A surface made largely of loops poses an awkward chemical problem. On this one, part of a bacterial urease-associated protein, acidic side chains and histidines lie among prolines, cysteines and aromatic rings, so a binder must satisfy charges and hydrogen bonds while also covering nonpolar patches. The structures and effects below are a model's predictions, plausible but untested by experiment.

Target sequence: MLELRPICEHCAKPLPPEAPDARICSYECTFCAACVEQVLLDVCPNCGGGFAPRPIRPASRLTRHPPATEAIHHPVDPVAHSAFAARSAAGTAE

Starting antibody Fv: VH: QVQLQQPGAELVKPGASVKLSCKASGYNFTEHIIHWVKQRPGHGLEWIGEIYPESGKTNYNEKIQKKATLTADKSSSTAFMQLSSLTSEDSAVYYCARKSLPRAIGVWGAGTTVTVSS VL: DILLTQSPAILSVSPGERVSFSCRASQSVKIFLHWYQQRTNGSPRLLIKYDDDLESGIPSRFSGSGSGTDFTLSINSVESEDIANYYCQQHRGSRVTFGSGTKLEIK

Co-folded model of the target and the binder:
């Protein structure tokens, strides 16, 4: 089941289940759209893949299937990320 | 080039406190998480917690008794760990280490050996 | 918390032999498993990130494999300088844990 994580991993911005600016990678790492665009340049710092908008879970489903409560805040070093993103584009993850 | 300097040893009495330093060089100190790790003689590695120096935000290992308080001084590029109410169980090597992508622990200090002795 | 179980506690091999270290996670750590070497009186050294990504400057005889919950570190031809303790580490969520370690000995 898709984890609805409570904050952006980079900047800690709250991302409640209805947040329109939540973005996820294929391993469900979660960032806000501003960080994806301005810091991550559309490359996940954890897997090297892209991002998609996080789907909205209907409010009626949140009682039985609530959002995740664990806050993951692990800011990304921009210089190391730029090098990693360049390697991922060349087919080498780092 | 990236380095974390720690003092080699601290001898302290039971019940006292000690403040361990970790001076960073060769990179932008405020942009990288610093981890702290404990290793008792003959034992494995135990994560104490982490600090993000830009904000001072900390995240501690909730599975162990809290003995540590993590702080960072941006102006001196130094992370600190204060250990309080020391007992013989706190005698260990304490490492500081810098985050590497992705969520790894890349650069380690040489460690500070804390000896709690009466 | 995610428990990491390393086995065996001690591996004893001859120089030039292949050796493998096991790390099992109590739940999936996805790609967030890393391997470290610690020589006697030394600091831990990062060897492998992402379960299989060799850190820069680490000899190519080291490799990683596995997925989800079962991970393996291998040395394809052990050298005397490889005598050390080896630890796995996970950081899938907000908390970091280490395995108990495996000591490599040379016969």
């Amino acid at each position: 089941m898709l984890e609805l994580r409570p904050i952006c991993e980079h900047c800690a911005k709250p991302l409640p289940p209805e947040a329109p600016d939540a973005r996820i990678c294929s391993y469900e790492c979660t960032f806000c759209a501003a960080c994806v665009e301005q810091v991550l340049l559309d490359v996940c710092p954890n897997c090297g893949g892209g991002f998609a908008p996080r789907p909205i879970r209907p409010a009626s489903r949140l009682t039985r299937h609530p959002p995740a409560t664990e806050a993951i805040h692990h800011p990304v070093d921009p210089v190391a990320h730029s090098a990693f993103a360049a390697r991922s584009a060349a087919g080498t993850a780092e | 080039q990236v380095q974390l300097q720690q003092p080699g040893a601290e001898l302290v009495k039971p019940g006292a406190s000690v403040k361990l330093s970790c001076k960073a060089s060769g990179y932008n100190f405020t942009e990288h998480i610093i981890h702290w790790v404990k290793q008792r003689p003959g034992h494995g590695l135990e994560w104490i917690g982490e600090i993000y120096p830009e904000s001072g935000k900390t995240n501690y290992n909730e599975k162990i008794q809290k003995k540590a308080t993590l702080t960072a001084d941006k102006s001196s590029s130094t992370a600190f760990m204060q250990l309080s109410s020391l007992t013989s169980e706190d005698s260990a090597v304490y490492y500081c280490a810098r985050k590497s992508l992705p969520r790894a622990i890349g650069v380690w200090g040489a460690g500070t050996t804390v000896t709690v002795s009466s | 918390d995610i428990l990491l179980t390393q086995s065996p506690a001690i591996l004893s091999v001859s120089p030039g032999e292949r050796v493998s270290f096991s790390c099992r996670a109590s739940q999936s750590v996805k790609i967030f498993l890393h391997w470290y070497q610690q020589r006697t009186n030394g600091s831990p050294r990062l060897l492998i990130k992402y379960d299989d990504d060799l850190e820069s400057g680490i000899p190519s005889r080291f490799s990683g494999s596995g997925s989800g919950t079962d991970f393996t570190l291998s040395i394809n031809s052990v050298e005397s300088e490889d005598i050390a303790n080896y630890y796995c580490q996970q950081h899938r969520g907000s908390r970091v844990t280490f395995g108990s370690g495996t000591k490599l000995e040379i016969k």

Antibody residues are marked VH or VL and numbered sequentially along each chain; unmarked residues are the target's. Each design is compared with the working design, the best so far, which is initially the starting Fv.

We begin with VH Glu31→Ser + VL Arg92→Lys. The glutamate, in CDR-H1, sits near the like charge of Asp77, and the arginine, in CDR-L3, forms a salt bridge with Glu3. The pair is predicted to be harmless but brings no gain, so it is not kept. Lysine preserves the bridge, serine only grazes Pro75 and Asp77, and VH Pro102 loses contact with Asn46. Any relief of repulsion may be offset by that loss.

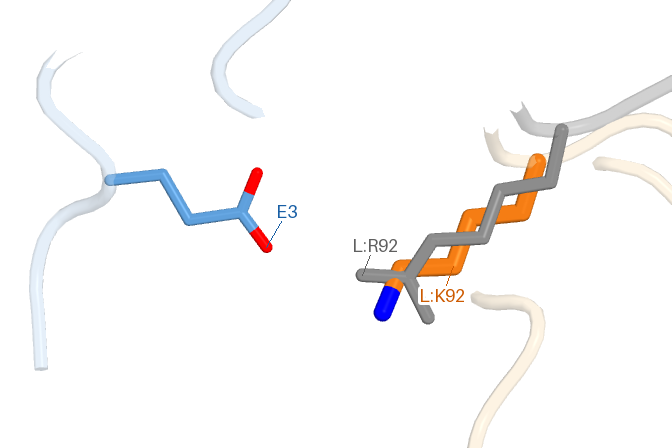
VL Arg92→Lys beside Glu3, with the old side chain gray, the new one orange and the target blue. Only one of the repeated predictions is pictured each time, with dashes for its possible hydrogen bonds; the description keeps to bonds found in a majority of the models.

Next is VL Gly93→Ser, where the CDR-L3 glycine brushes Glu70 and Ile72. This swap is predicted to be tolerated, and the working design stands. Serine touches the same residues just as lightly, apparently finding room but no partner for its hydroxyl.

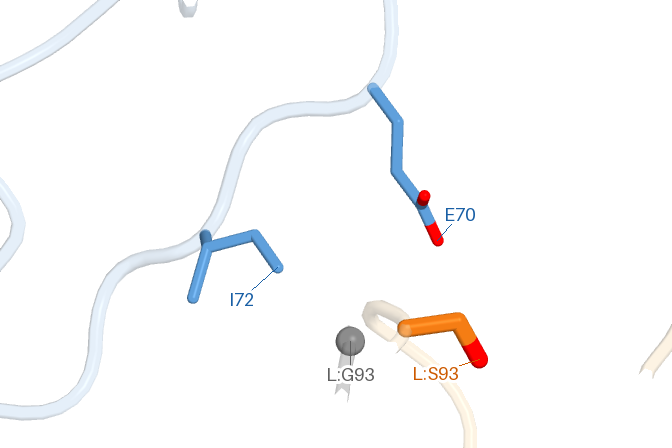
VL Gly93→Ser, with Glu70 and Ile72.

In CDR-H2, VH Lys57→Arg replaces a side chain that just reaches His73. The prediction is a harmless swap with no advantage, and lysine stays. The pose shifts, with arginine lying against Pro75 and hydrogen bonding to its backbone. New contacts need not add up to a better interface.

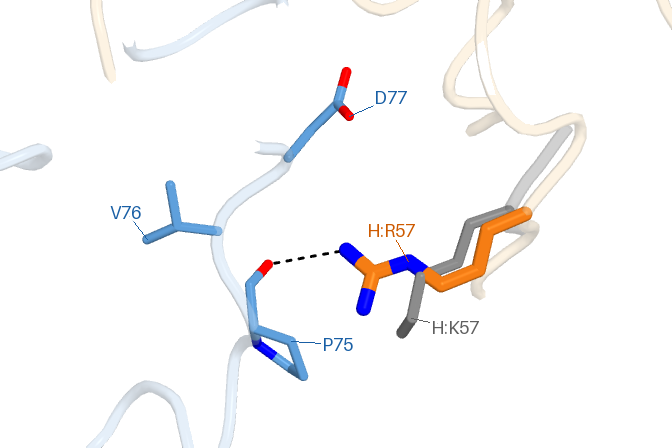
VH Lys57→Arg near Pro75, Val76 and Asp77, with the old binder superimposed on the new pose.

VH Glu50→Gly + VL Asp53→Ser removes an acid from each chain. The CDR-H2 glutamate hydrogen bonds to His74, while the CDR-L2 aspartate has no lasting contact. Together they are predicted to be severely damaging and are discarded. The model finds no reliable placement for the antibody. Losing the bond to His74 is the likelier cause, though the swaps are not tested separately.

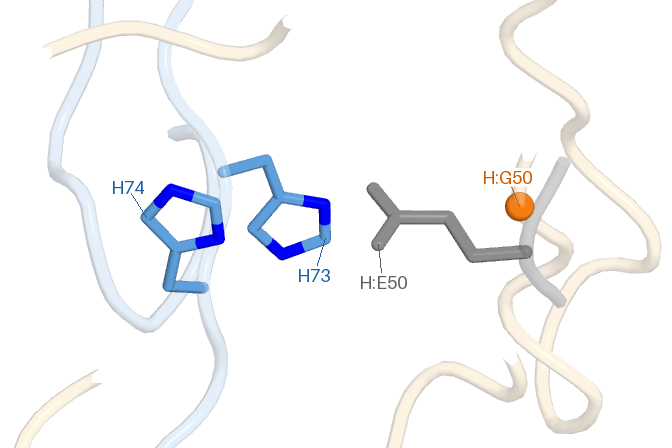
VH Glu50→Gly, with His73 and His74.

VL Glu55→Asp shortens a CDR-L2 side chain that makes no consistent contact with the target. It is predicted to be tolerated, without benefit, and is not adopted. Aspartate makes none either, so keeping the charge probably leaves little to change.

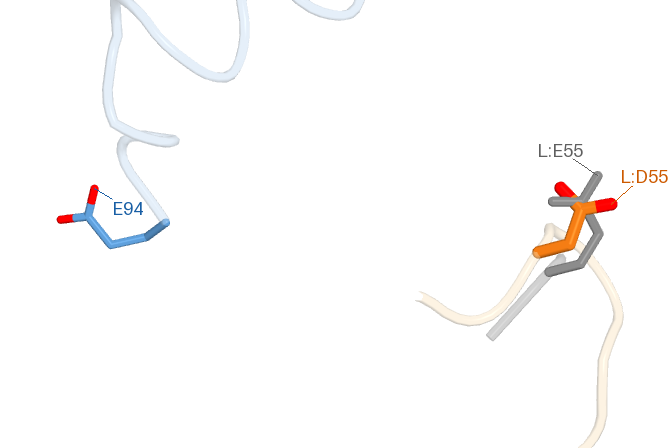
VL Glu55→Asp, with the target's Glu94.

Back in CDR-H1, VH His32→Ser exchanges a ring that rests against Asp77 and hydrogen bonds to it. The swap is predicted to be helpful, and this becomes the working design. Serine keeps the bond, VH Arg98 gains a salt bridge to Asp77, and VH Lys57 gains a hydrogen bond to His73. The smaller donor may give the arginine access to the carboxylate.

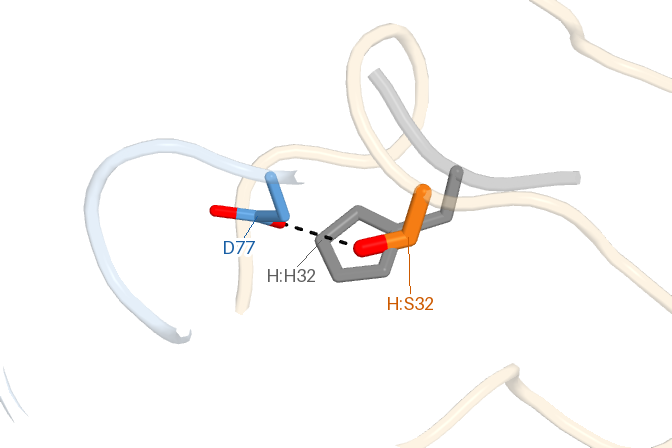
VH His32→Ser beside Asp77.

VL His91→Asn alters a CDR-L3 residue that packs against His74. This design is predicted to be very harmful and is dropped. No dependable pose emerges. Asparagine can mimic some of histidine's hydrogen bonding, but it lacks the broad ring face that His74 may need.

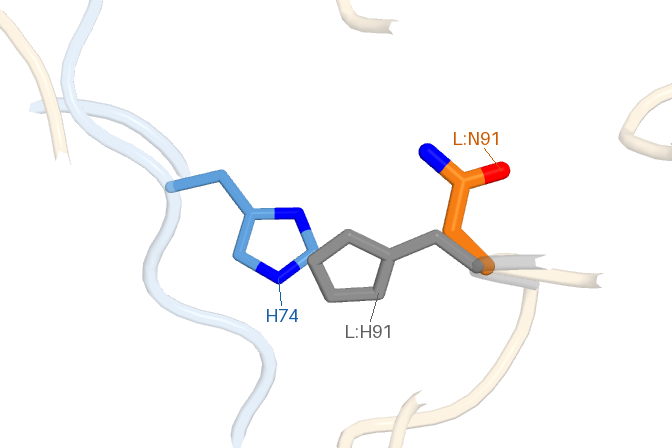
VL His91→Asn beside His74.

In CDR-H3, VH Pro102→Glu changes a residue lying against Asn46. The swap is predicted to be highly damaging, so proline remains. The antibody moves, leaving glutamate in glancing contact with Arg87, Ala93 and Glu94. VH Tyr52 gains contacts with Pro75 and Asp77, and VH Arg103 with Pro45, but VH Glu31, Ser32 and Ile33 lose their respective holds on Pro78, Asp77 and His74. A carboxylate is probably ill suited to the uncharged patch around Asn46.

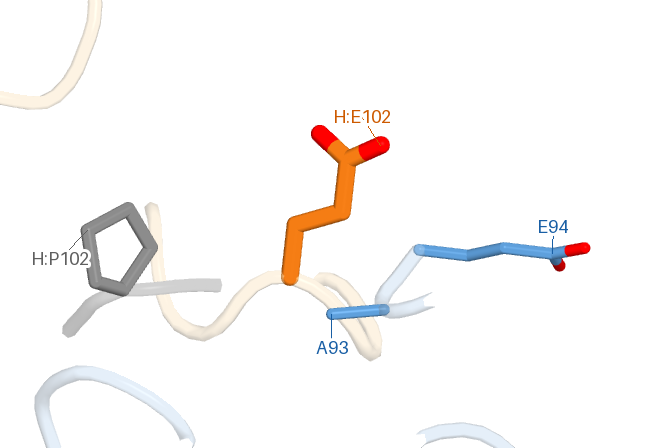
VH Pro102→Glu near Ala93 and Glu94, with the old binder overlaid on the new pose.

Consider now VL Ile31→Ala + VL Tyr50→Thr. The CDR-L1 isoleucine covers Tyr27, Asn46 and Cys47, and the CDR-L2 tyrosine now only skims Asn46 and Cys47. The combination is predicted to be severely harmful and is set aside. Alanine reaches only Tyr27, and threonine loses touch. The pose shifts, and new contacts with Asn46, Asp77 and Val79 come at the cost of CDR-H1 contacts with His74, Asp77 and Pro78. Shrinking both side chains likely leaves this patch underfilled, although neither can be blamed alone.

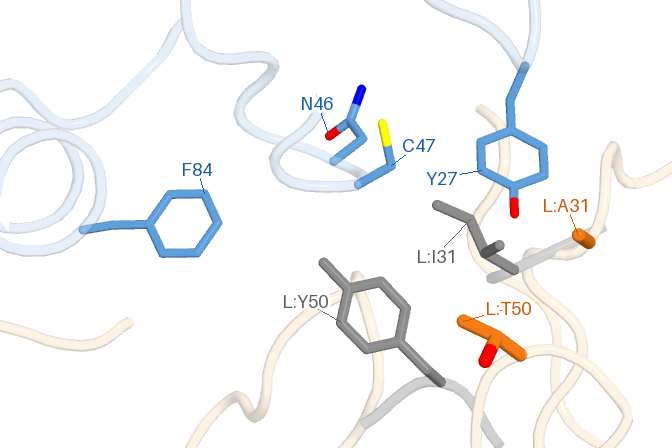
VL Ile31→Ala + VL Tyr50→Thr, with Tyr27, Asn46, Cys47 and Phe84.

VH Glu31→Tyr + VH Pro102→Tyr replaces the glutamate that lies near Asp77 and against Pro78, along with the proline on Asn46. The pair is predicted to be advantageous, and both swaps enter the working design. VH Tyr31 packs against Asp77 and Pro78 without the repulsion. VH Tyr102 spans Asn46 and Phe84 and forms a backbone-to-backbone hydrogen bond with Pro45. These gains seem to outweigh the costs: VH Lys99 loses its bonds to the backbone of His74 and Pro75, VL Ile31 leaves Asn46, and VL Arg92 nears the like charge of Arg5. This design cannot divide the credit between the tyrosines.

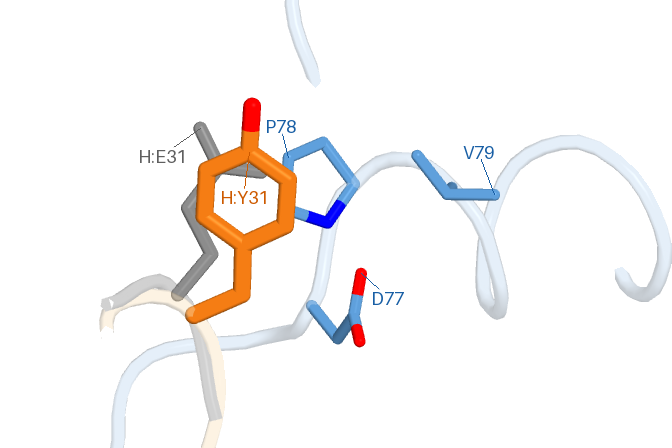
VH Glu31→Tyr, with Asp77, Pro78 and Val79.

VH Lys99→Glu reverses the charge of a CDR-H3 residue that packs against His74. It is predicted to be strongly damaging, and lysine is retained. The complex no longer has a convincing pose. Since VH Glu50 also contacts His74, another acid may crowd negative charge around that ring.

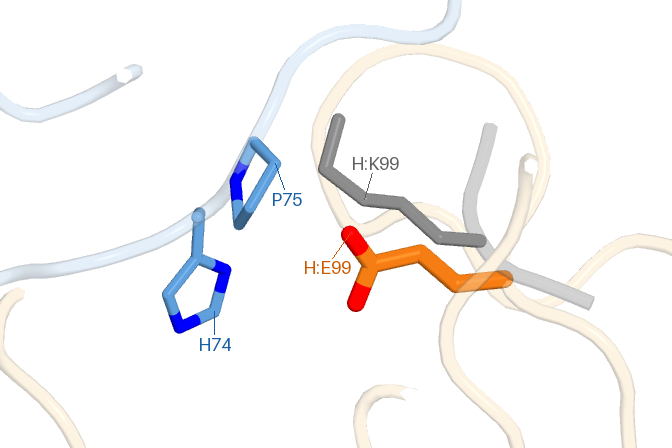
VH Lys99→Glu, with His74 and Pro75.

VH Tyr52→Leu substitutes a branched side chain for a CDR-H2 ring that rests on Pro75. The result is predicted to be very harmful, leaving the working design as it is. Leucine still touches Pro75, and VH Lys99 regains its bond to that backbone, but VH Tyr31 and Ser32 both lose their contacts with Asp77. Aromatic faces pair well with proline, and this one may also position CDR-H1.

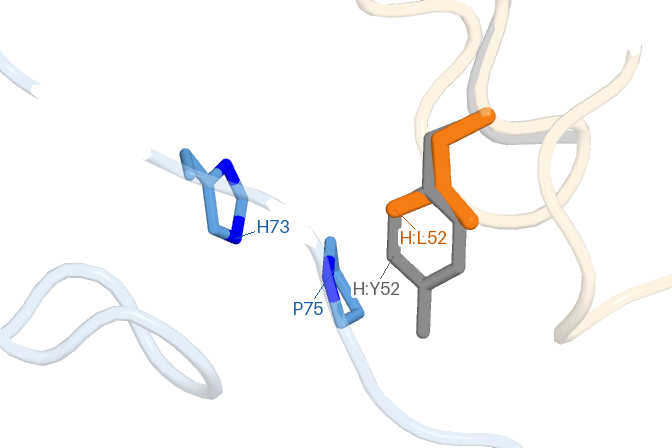
VH Tyr52→Leu, with His73 and Pro75.

VH Tyr31→Ser trims the side chain lying over Asp77 and Pro78. This is predicted to be helpful, and serine joins the working design. It touches only Asp77, so the contacts do not explain the gain; perhaps a bulky, rigid ring fits awkwardly here. In hindsight, VH Tyr102 looks the likelier source of the tyrosine pair's benefit.

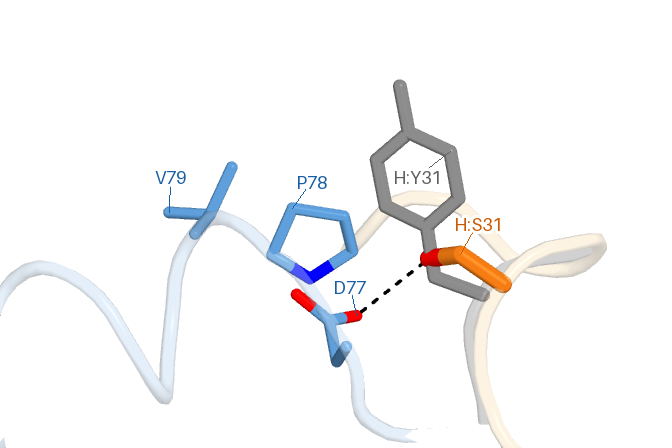
VH Tyr31→Ser, with Asp77, Pro78 and Val79.

VH Tyr52→His puts a smaller, more polar ring in place of the one on Pro75. The swap is predicted to be harmful, though less so than leucine was, and tyrosine stays. Histidine still packs on Pro75, while VH Leu101 loses contact with Pro45. The two substitutions suggest that both aromatic character and size matter here.

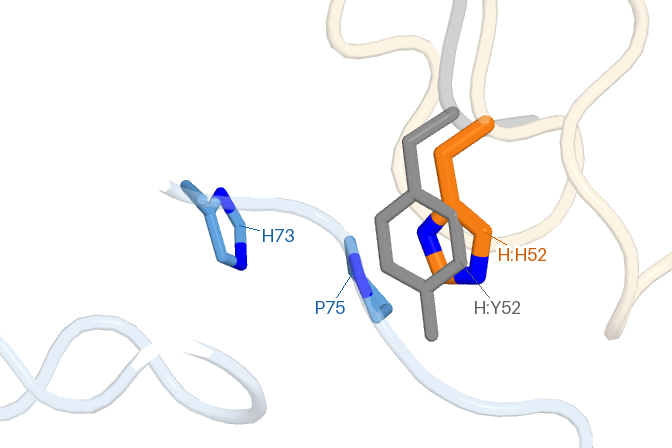
VH Tyr52→His, with His73 and Pro75.

VH Ser31→Lys brings a positive charge to the position touching Asp77. It is predicted to be tolerated but no better, so serine is kept. Lysine lies along Asp77 and Pro78 without forming a salt bridge, although VL Lys30 gains one with Glu3. A flexible chain seems to fit without adding much.

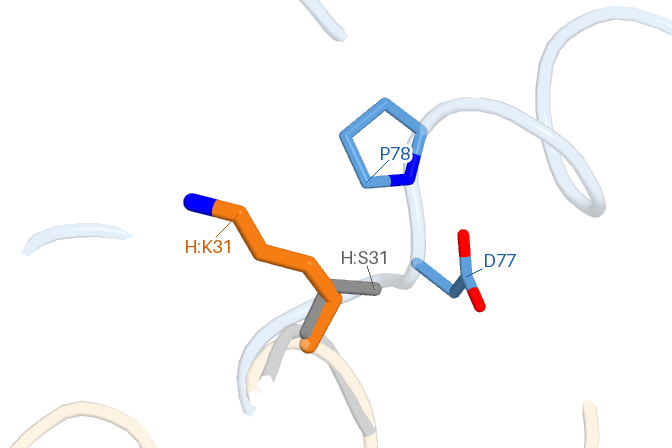
VH Ser31→Lys, with Asp77 and Pro78.

In CDR-L1, VL Lys30→Tyr replaces a residue that hydrogen bonds to the Tyr27 backbone and forms a salt bridge with Glu28. This design is predicted to be damaging and is not carried forward. Tyrosine merely brushes Tyr27, while VH Leu101 slips off Pro45 and VH Arg103 off Ile72. A neutral ring probably cannot stand in for an ammonium group serving both a carbonyl and a carboxylate.

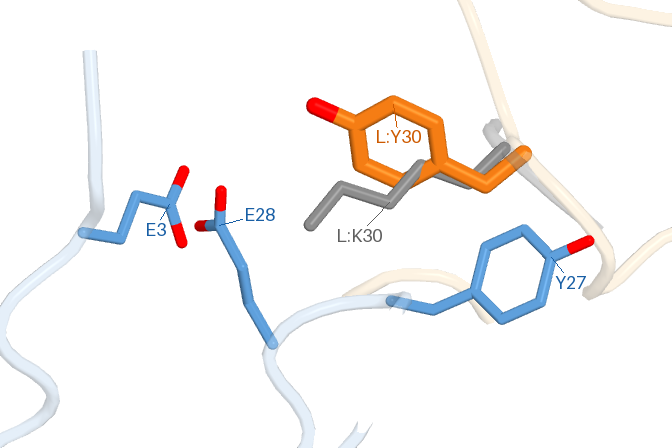
VL Lys30→Tyr, with Glu3, Tyr27 and Glu28.

The best design overall carries VH Glu31→Ser + VH His32→Ser + VH Pro102→Tyr, with VL unchanged. It is predicted to be far better than the starting Fv, and its interface is modelled with confidence.

Its sequence: VH: QVQLQQPGAELVKPGASVKLSCKASGYNFTSSIIHWVKQRPGHGLEWIGEIYPESGKTNYNEKIQKKATLTADKSSSTAFMQLSSLTSEDSAVYYCARKSLYRAIGVWGAGTTVTVSS VL: DILLTQSPAILSVSPGERVSFSCRASQSVKIFLHWYQQRTNGSPRLLIKYDDDLESGIPSRFSGSGSGTDFTLSINSVESEDIANYYCQQHRGSRVTFGSGTKLEIK

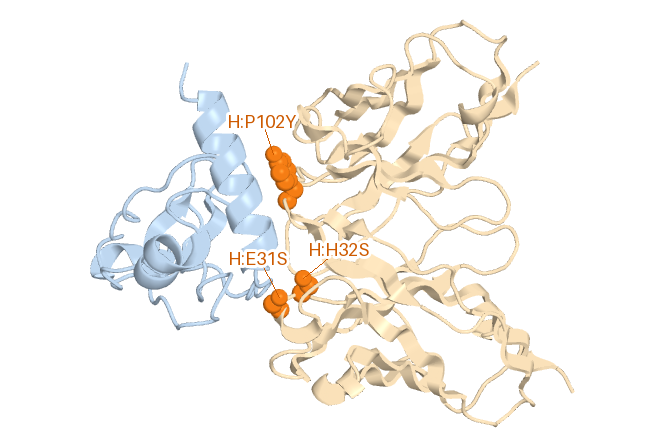
The whole final complex, with the target pale blue, the binder pale orange and the side chains that differ from the start as orange spheres.

What does this target want? The predictions favor close attention to the loop from His73 to Asp77. His74 is held by an acid at VH Glu50, a ring at VL His91, a base at VH Lys99 and nonpolar packing from VH Ile33. Pro75 prefers the large aromatic face of VH Tyr52. Asp77 suits a small donor at VH Ser32 with VH Arg98 alongside, while serine or lysine serves at VH position 31.

Around Pro45, Asn46 and Phe84, the predictions favor uncharged bulk from VH Leu101 and Tyr102, with VL Ile31 and Phe32 covering Tyr27, Cys29 and Cys47. The other acids take polar partners: VL Lys30 for Glu28, VL Arg92 for Glu3, VH Arg103 for Glu9 and VL Ser94 for Glu70. The changes to avoid are acids at VH positions 99 and 102, smaller replacements for VH Tyr52 or VL His91, and loss of the charge at VL Lys30. Removing VH Glu50 or shrinking VL Ile31 and Tyr50 also looks risky, although that evidence comes only from paired swaps.